# Fitting a nanobody to a mycobacterial fatty-acid-CoA ligase

A surface rich in charged and polar side chains is a difficult thing to bind, because the binder must make up for the water it displaces. This site on the fatty-acid-CoA ligase of Mycobacterium tuberculosis posed that problem, with acidic, basic and nonpolar groups close together on a helix and its neighbouring loops and strands. None of these nanobodies was made or tested, and all structures and binding effects are predictions.

Target sequence: MVDGANHYPEDIEATIQEITGGRVVAIAVPDDRTEKLVTIIELMKRGRTDEEEKNRLRTVKREVASAISRSHRLRVADVVMVAPGSIPVTTSGKVRRSASVERYLHHEFSRLDAMA

Starting nanobody: EVQLVESGGGVVQPGGSLRLSCAASGSISSIDIMAWYRQAPGKQRELVALISRSGKITSADSVKGRFTISRVNAKDTVYLQMNSLRPEDTALYYCYMLGEADGDAYHYWGQGTLVTVSS

In silico complex, binder last:
């Protein structure tokens, strides 16, 4: 459940995966009223320069937020872009949403767009 | 159905102490995070402190050094020891637990316990 509504995280994840092609997890995170939608997206580096990569990341963030708004009528509170392998998974390869919430709340994701 | 039951709130003078507790009244298969949030009158709800199953803690800067979160996994119970209380700590304090089943996240909230710090 995200934003107190009946939105399945798999459907949100699939929408984003159409844009980015990699592993995605959609999570509900406690906020100032109920829960907020946070999306965590694994992205391979594609830009040939730092400036190209920054522009690509900005574009991905905008496109993801727009697609979720159009397809699900949800506002994405945070789009976290990370290196491949950052999202915790089960032994079968399923994303671990609870572990992802835990890492997010502890500020443990290394964000690509934070100029790390 | 799982319910989180908070206790320990009350009225206390500045500089005083209170200990909040919260226990789950049903079965939660796995609890990754236990936490306390608070909401002061006219303000947005904010994280006070959270604690992972392993004991890892994250706390708001405004309470570091004064509040200590702890948990007892065998009892599905979380505590908040609040020392050196200030009027700005006055709020409704909510217990939160993050459960996990088969990789999915489940969010549980208590009804809240009121803490009033009056000068």
């Amino acid at each position: 459940m995200v934003d107190g509504a009946n939105h399945y995280p798999e459907d949100i994840e699939a929408t984003i995966q159409e844009i980015t092609g990699g592993r995605v997890v959609a999570i509900a995170v406690p906020d100032d009223r109920t829960e907020k939608l946070v999306t965590i997206i694994e992205l391979m580096k594609r830009g040939r320069t730092d400036e190209e990569e920054k522009n690509r990341l900005r574009t991905v963030k905008r496109e993801v937020a727009s697609a979720i708004s159009r397809s699900h009528r949800l506002r994405v509170a945070d789009v976290v872009m990370v290196a491949p392998g950052s999202i915790p998974v089960t032994t079968s390869g399923k994303v671990r949403r609870s572990a992802s919430v835990e890492r997010y709340l502890h500020h443990e994701f290394s964000r690509l767009d934070a100029m790390a | 159905e799982v319910q989180l039951v908070e206790s320990g709130g009350g009225v206390v003078q500045p500089g005083g102490s209170l200990r909040l507790s919260c226990a789950a009244s049903g079965s939660i298969s796995s609890i990754d995070i236990m936490a306390w949030y608070r909401q002061a009158p006219g303000k947005q709800r904010e994280l006070v402190a959270l604690i992972s199953r392993s004991g890892k803690i994250t706390s708001a800067d405004s309470v570091k050094g004064r509040f200590t979160i702890s948990r007892v996994n065998a009892k599905d119970t979380v505590y908040l020891q609040m020392n050196s209380l200030r009027p700005e700590d006055t709020a409704l304090y909510y217990c939160y637990m993050l459960g996990e089943a088969d990789g999915d996240a489940y969010h549980y909230w208590g009804q809240g316990t009121l803490v009033t710090v009056s000068s």

Numbering is sequential along each chain and follows no antibody scheme. Residues belong to the binder unless marked as the target's. Each design was built on, and compared with, the best design so far, and its mutations were carried forward only where stated.

## 1. L50P/E100S/D102W

L50 lay against target L105 and H106, E100 formed a salt bridge with target R96, and the D102 backbone hydrogen-bonded to target K94. There was reason to expect much weaker binding from these mutations. P50 kept its neighbours, but the salt bridge and hydrogen bond disappeared. Those losses, or proline straining its strand, may have been responsible.

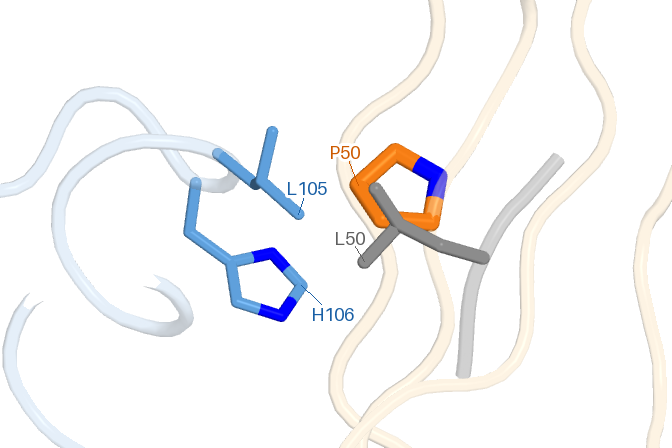
L50P beside target L105 and H106, with the old side chain gray, the new one orange and target residues blue. Each close-up shows one of several predicted models, with close polar atoms joined by dashes; the text counts only contacts that most of the models share.

## 2. D32I/G103L

In CDR1, D32 hydrogen-bonded to target S98 but sat near the like charge of target E102. In CDR3, G103 shared a backbone hydrogen bond with target R97. In this variant the predicted interaction was strengthened, and both mutations were carried forward. I32 rested against target E102, while L103 kept the backbone bond and reached target T90 and K94. Relieved repulsion and added packing could each have helped.

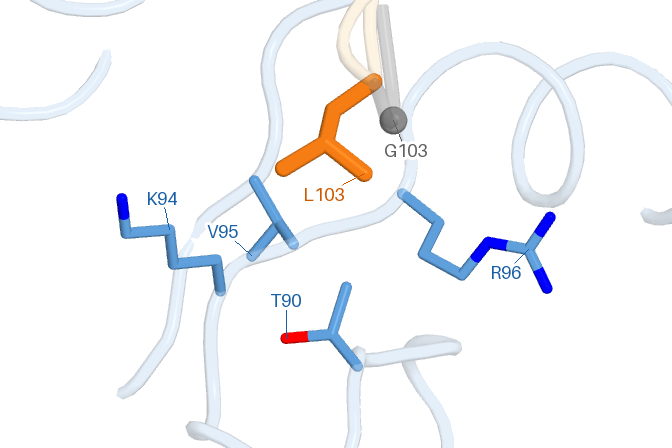
G103L among target T90, K94, V95 and R96.

## 3. Y96F/E100Q

Y96 touched target P30, and E100 engaged target R96 and S98. Given these mutations, modelled binding dropped sharply. F96 and Q100 still met target P30 and S98, but the salt bridge was gone, as was the W109 hydrogen bond to target E35. Removing the charge was a plausible cause, though the missing tyrosine hydroxyl could also have mattered.

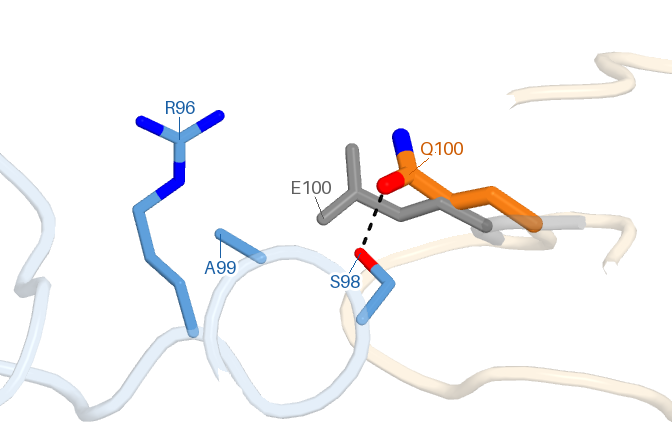
E100Q near target R96, S98 and A99.

## 4. I32Y/D104E

I32 contacted target E102, and D104 paired with target R97. Under these mutations, predicted binding was essentially unaffected. Y32 spread along the helix and hydrogen-bonded to target R96, which lost its salt bridge to E100. E104 still paired with target R97 but approached the like charge of target E10. Gains and losses may have cancelled.

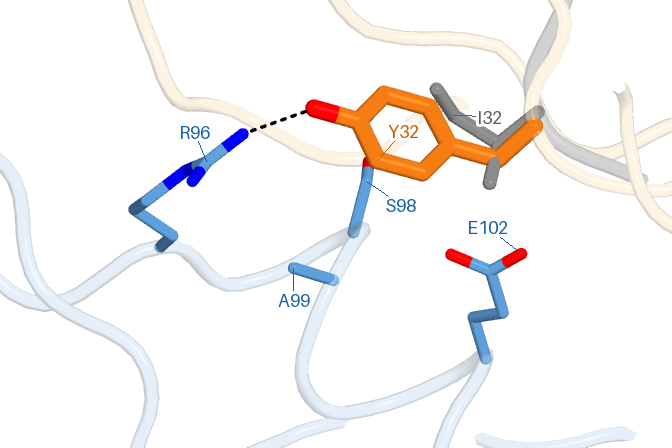
I32Y alongside target R96, S98, A99 and E102.

## 5. I33L/I57V

I33 leaned on target E102, while I57 only grazed target H106. The mutant's computed binding was about the same. L33 additionally reached target L105 and V57 stayed peripheral, so an extra contact brought no evident benefit here.

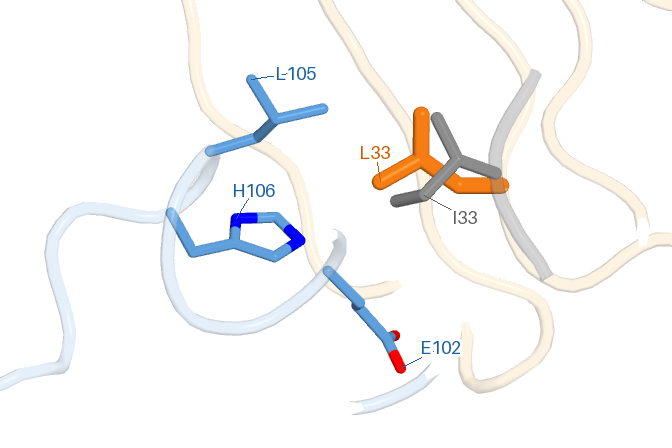
I33L beside target E102, L105 and H106.

## 6. L50N/L103I/D104H

L50 met target L105 and H106, L103 lay against target T90 and K94, and D104 paired with target R97. The modelling gave reason to expect far weaker binding. No reliable arrangement of the complex emerged, so lost nonpolar packing and lost charge were only possible explanations.

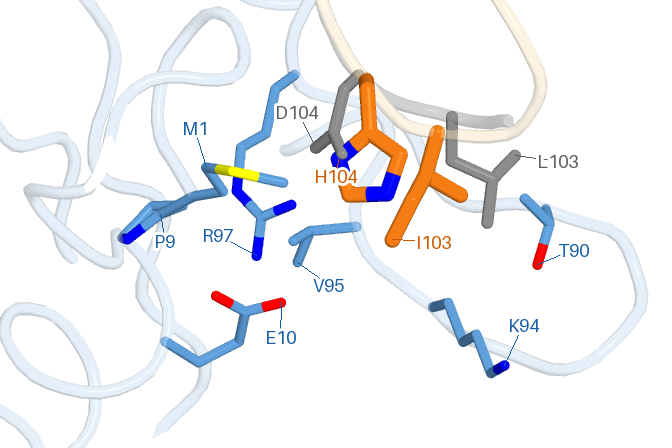
L103I/D104H with nearby target residues, including E10, T90, K94 and R97.

## 7. S52Y/K56Q

In CDR2, S52 hydrogen-bonded to target E102 and H106, and K56 formed a salt bridge with target E108. In this variant the predicted interaction was greatly weakened, and the binder could not be placed with confidence. Tyrosine may have been too bulky for the serine's niche, and glutamine lacked the charge for an ion pair.

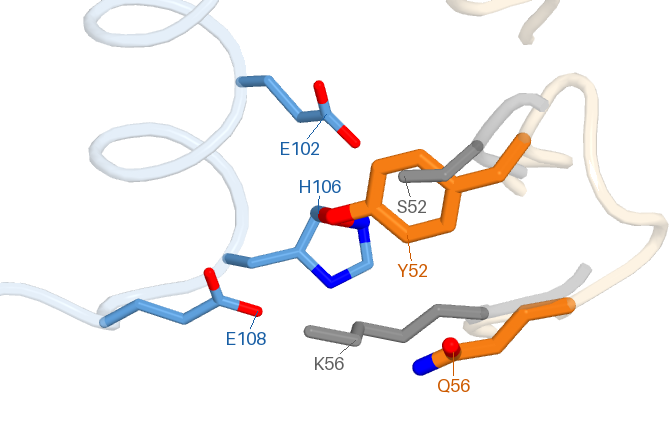
S52Y/K56Q near target E102, H106 and E108.

## 8. I57Y/Y96I/L103N

I57 brushed target H106, Y96 touched target P30, and L103 contacted target T90 and K94. With these mutations, computed binding fell steeply. N103 traded packing for hydrogen bonds to the backbone of target V95 and R97. I96 still met target P30, but framework Y37 no longer did. Poorer packing in either region could have accounted for the fall.

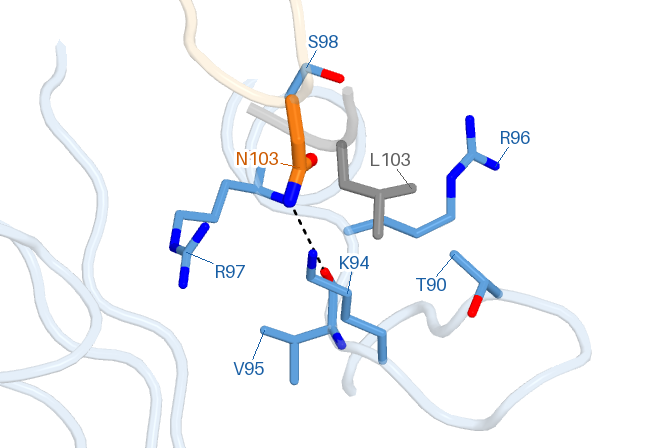
L103N among target T90, K94, V95 and R97.

## 9. S52E/L98A/L103T

S52 bonded to target E102 and H106, L98 rested on target V101, and L103 met target T90 and K94. Under these mutations, predicted binding was far worse. There was no dependable structure to inspect, but placing an acid near target E102 while shrinking two nonpolar side chains was plausibly costly.

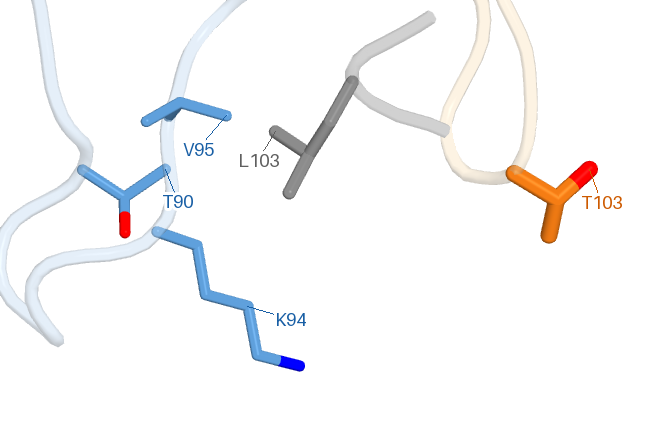
L103T near target T90, K94 and V95, with the variant laid onto the earlier design's pose.

## 10. I32D/A105S

I32 touched target E102, and A105 sat against target S98. The mutant's expected binding was greatly diminished, and its position on the target was uncertain. Aspartate may have restored the original repulsion, although serine's share of the loss could not be separated.

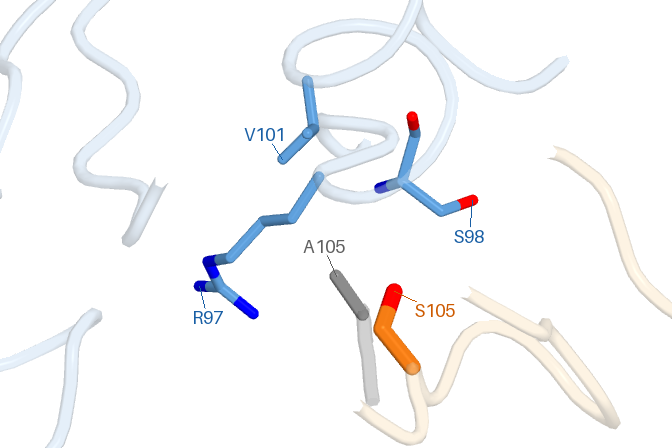
A105S near target R97, S98 and V101, with the variant superimposed on the earlier design's pose.

## 11. I33L/S54D/L103V

I33 contacted target E102, S54 had no lasting partner, and L103 touched target T90 and K94. There was reason to expect stronger binding, and all three mutations were carried forward.

V103 lay against target K94 and R96, with backbone hydrogen bonds to target R97 and S98, and neighbouring D102 gained a salt bridge to target K94. L33 reached target L105, while D54 remained unengaged. Since I33L had changed little in design 5, the shorter valine may have helped by seating CDR3 more closely, but no variant isolated it.

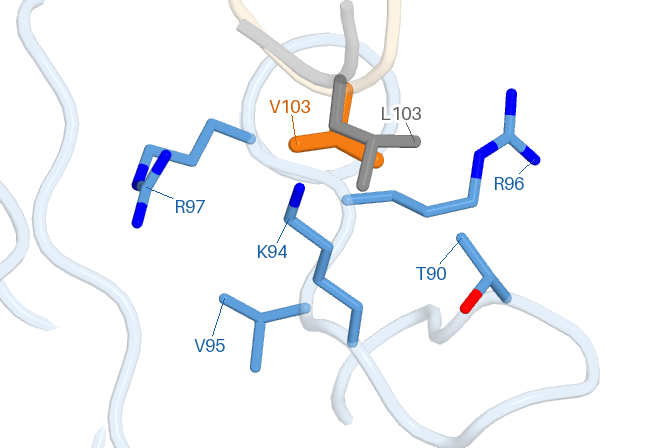
L103V among target T90, K94, R96 and R97.

## 12. L33F/L50P/L98F

These three leucines together covered target V101, E102, L105 and H106 on the helix. In the variant, the modelled interaction was severely weakened, leaving no trustworthy pose. The aromatic rings may have crowded the helix, or proline, also present in design 1, may have distorted the binder.

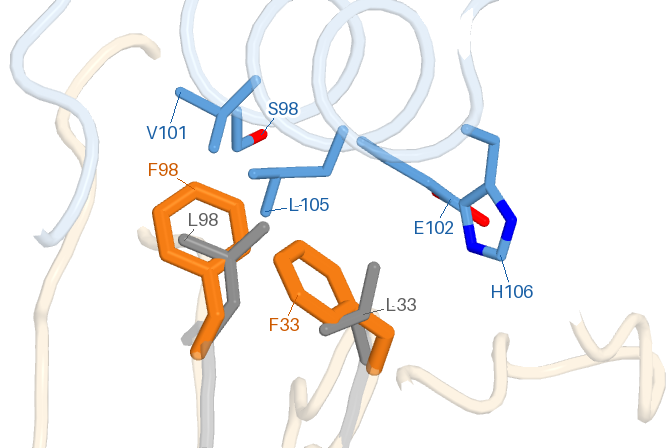
L33F/L98F facing target S98, V101, E102, L105 and H106.

## 13. V103G/A105D

V103 engaged target K94 and R96 through its side chain and target R97 and S98 through its backbone. A105 touched target S98. Given these mutations, predicted binding dropped a long way. D105 kept its contact, but G103 held nothing steadily and D102 lost its salt bridge. Glycine's flexibility may have loosened the loop, with the new charge a possible further cost.

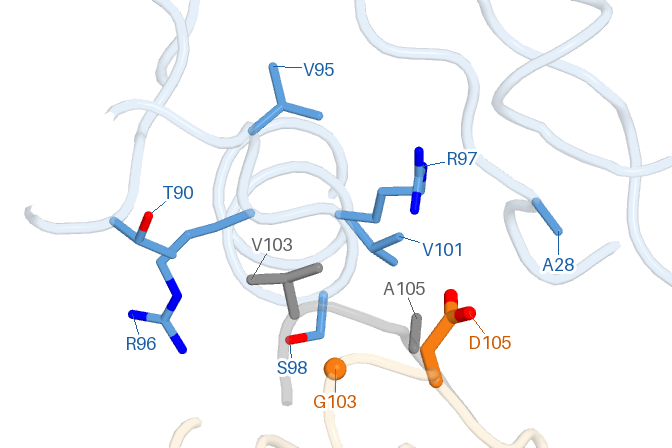
V103G/A105D with target residues including R96, R97, S98 and V101.

## 14. Y96N/E100D/D102E

Y96 lay on target P30, while E100 and D102 paired with target R96 and K94, respectively. Under these mutations, computed binding was worse. N96 scarcely reached target P30, D100 kept its salt bridge, and the binder's E102 touched target T90 in place of its old partner. V103 also lost its backbone bond to target S98, so several small losses may have added up.

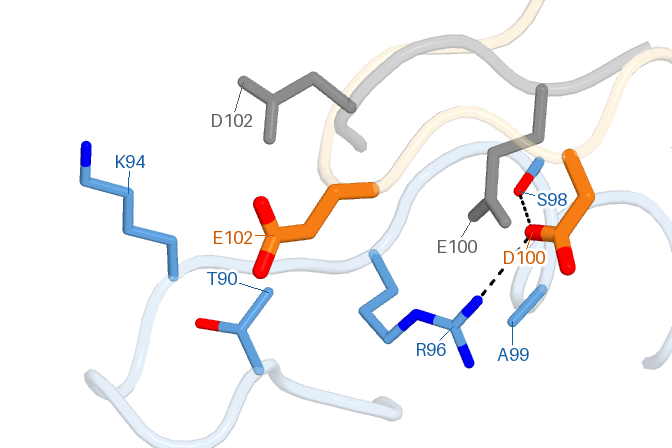
E100D/D102E near target T90, K94, R96 and S98.

## 15. T58I/G99A/V103S

T58 hydrogen-bonded to target H106, G99 skimmed target S98, and V103 rested on target K94 and R96. The mutant's predicted binding was much diminished. I58 touched the histidine without bonding to it, A99 remained marginal, and S103 kept only the backbone bond to target R97. Lost hydrogen bonding and packing probably both contributed.

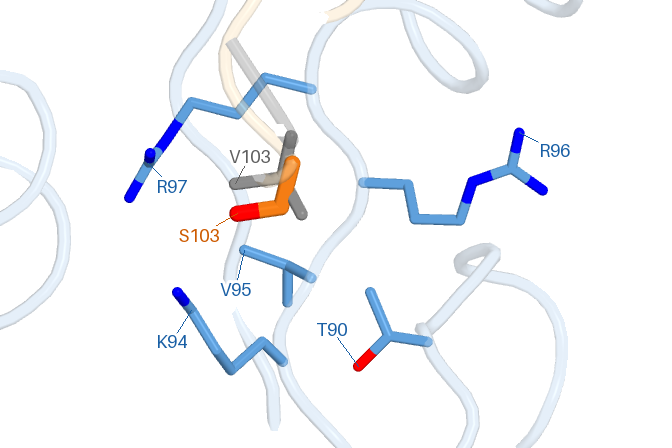
V103S among target T90, K94, R96 and R97.

## 16. S52N/G99H/V103M

S52 bridged target E102 and H106, G99 hardly met target S98, and V103 contacted target K94 and R96. Much weaker binding was to be expected from this combination. N52 lost the bond to target H106, H99 added little, and M103 shifted its packing to target T90, losing the backbone bond to target S98. The larger side chains may have fitted less well, even where their polarity was similar.

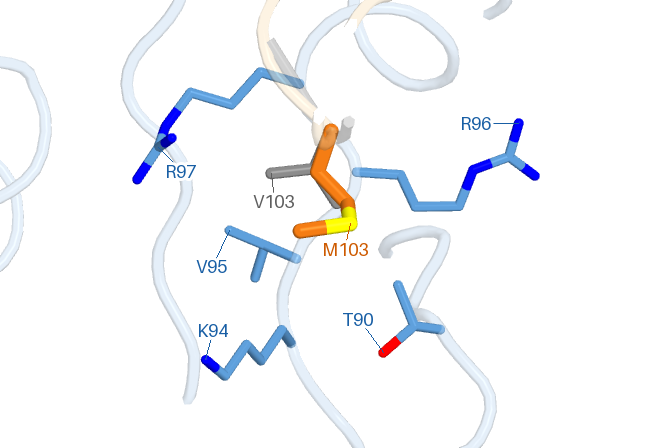
V103M beside target T90, K94, R96 and R97.

## 17. I32F/D54S/V103G

I32 now touched target S98, D54 had no regular contact, and V103 lay against target K94 and R96. In this variant the computed interaction was greatly weakened. F32 covered more of the helix, but G103 only brushed target R97. As in design 13, glycine coincided with lost backbone bonds, suggesting that valine helped to hold the loop in place.

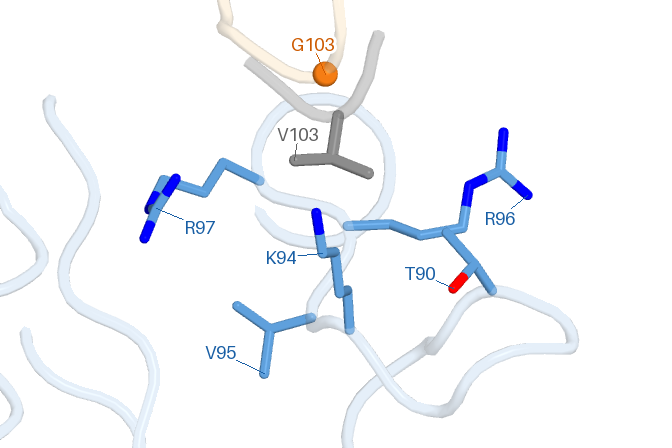
V103G near target T90, K94, R96 and R97.

## 18. I32L/D102E

I32 contacted target S98, and D102 formed a salt bridge with target K94. Given these mutations, predicted binding stayed roughly level. L32 kept the contact, while the binder's E102 found no steady partner and Q39 gained a hydrogen bond to target D32. The salt bridge therefore seemed dispensable, or at least replaceable.

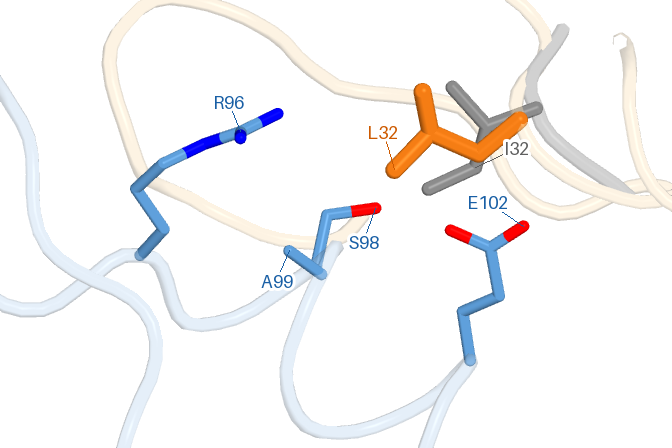
I32L alongside target R96, S98, A99 and E102.

## What this target wants from a binder

The best design overall was design 11, which differed from the start by D32I/I33L/S54D/G103V. Its predicted binding was far better than the starting nanobody's, and its interface was modelled with confidence.

Final sequence: EVQLVESGGGVVQPGGSLRLSCAASGSISSIILMAWYRQAPGKQRELVALISRDGKITSADSVKGRFTISRVNAKDTVYLQMNSLRPEDTALYYCYMLGEADVDAYHYWGQGTLVTVSS

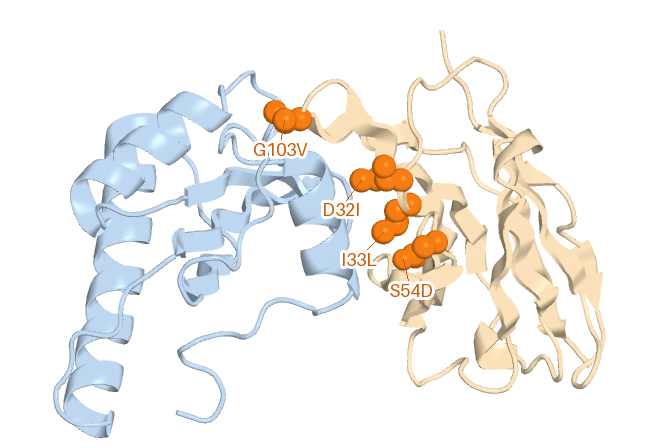
The whole final complex, with the target pale blue, the binder pale orange and side chains that differ from the start as orange spheres.

The predictions favored a CDR3 whose backbone bonded to target R97 and S98, with a compact nonpolar side chain at position 103. Valine served in the best design and leucine in its predecessor. Acids at positions 100 and 104 complemented target R96 and R97, whereas the ion pair at position 102 appeared less important.

Along the helix, the favored designs had an uncharged residue at position 32, aliphatic side chains at 33, 50 and 98, and alanine at 105. Small hydroxyl residues at 52 and 58 bonded to target H106, and K56 paired with target E108. Elsewhere, the aromatic Y37, Y96 and W109 gathered around target P30, and R45 bonded to the adjoining target backbone.

Because mutations always came in groups, the cautions are inferences. The predictions argued against an acid at 32, proline at 50, larger residues at 52, a neutral residue at 100, and exchanging the branched side chain at 103 for glycine, methionine or a polar residue.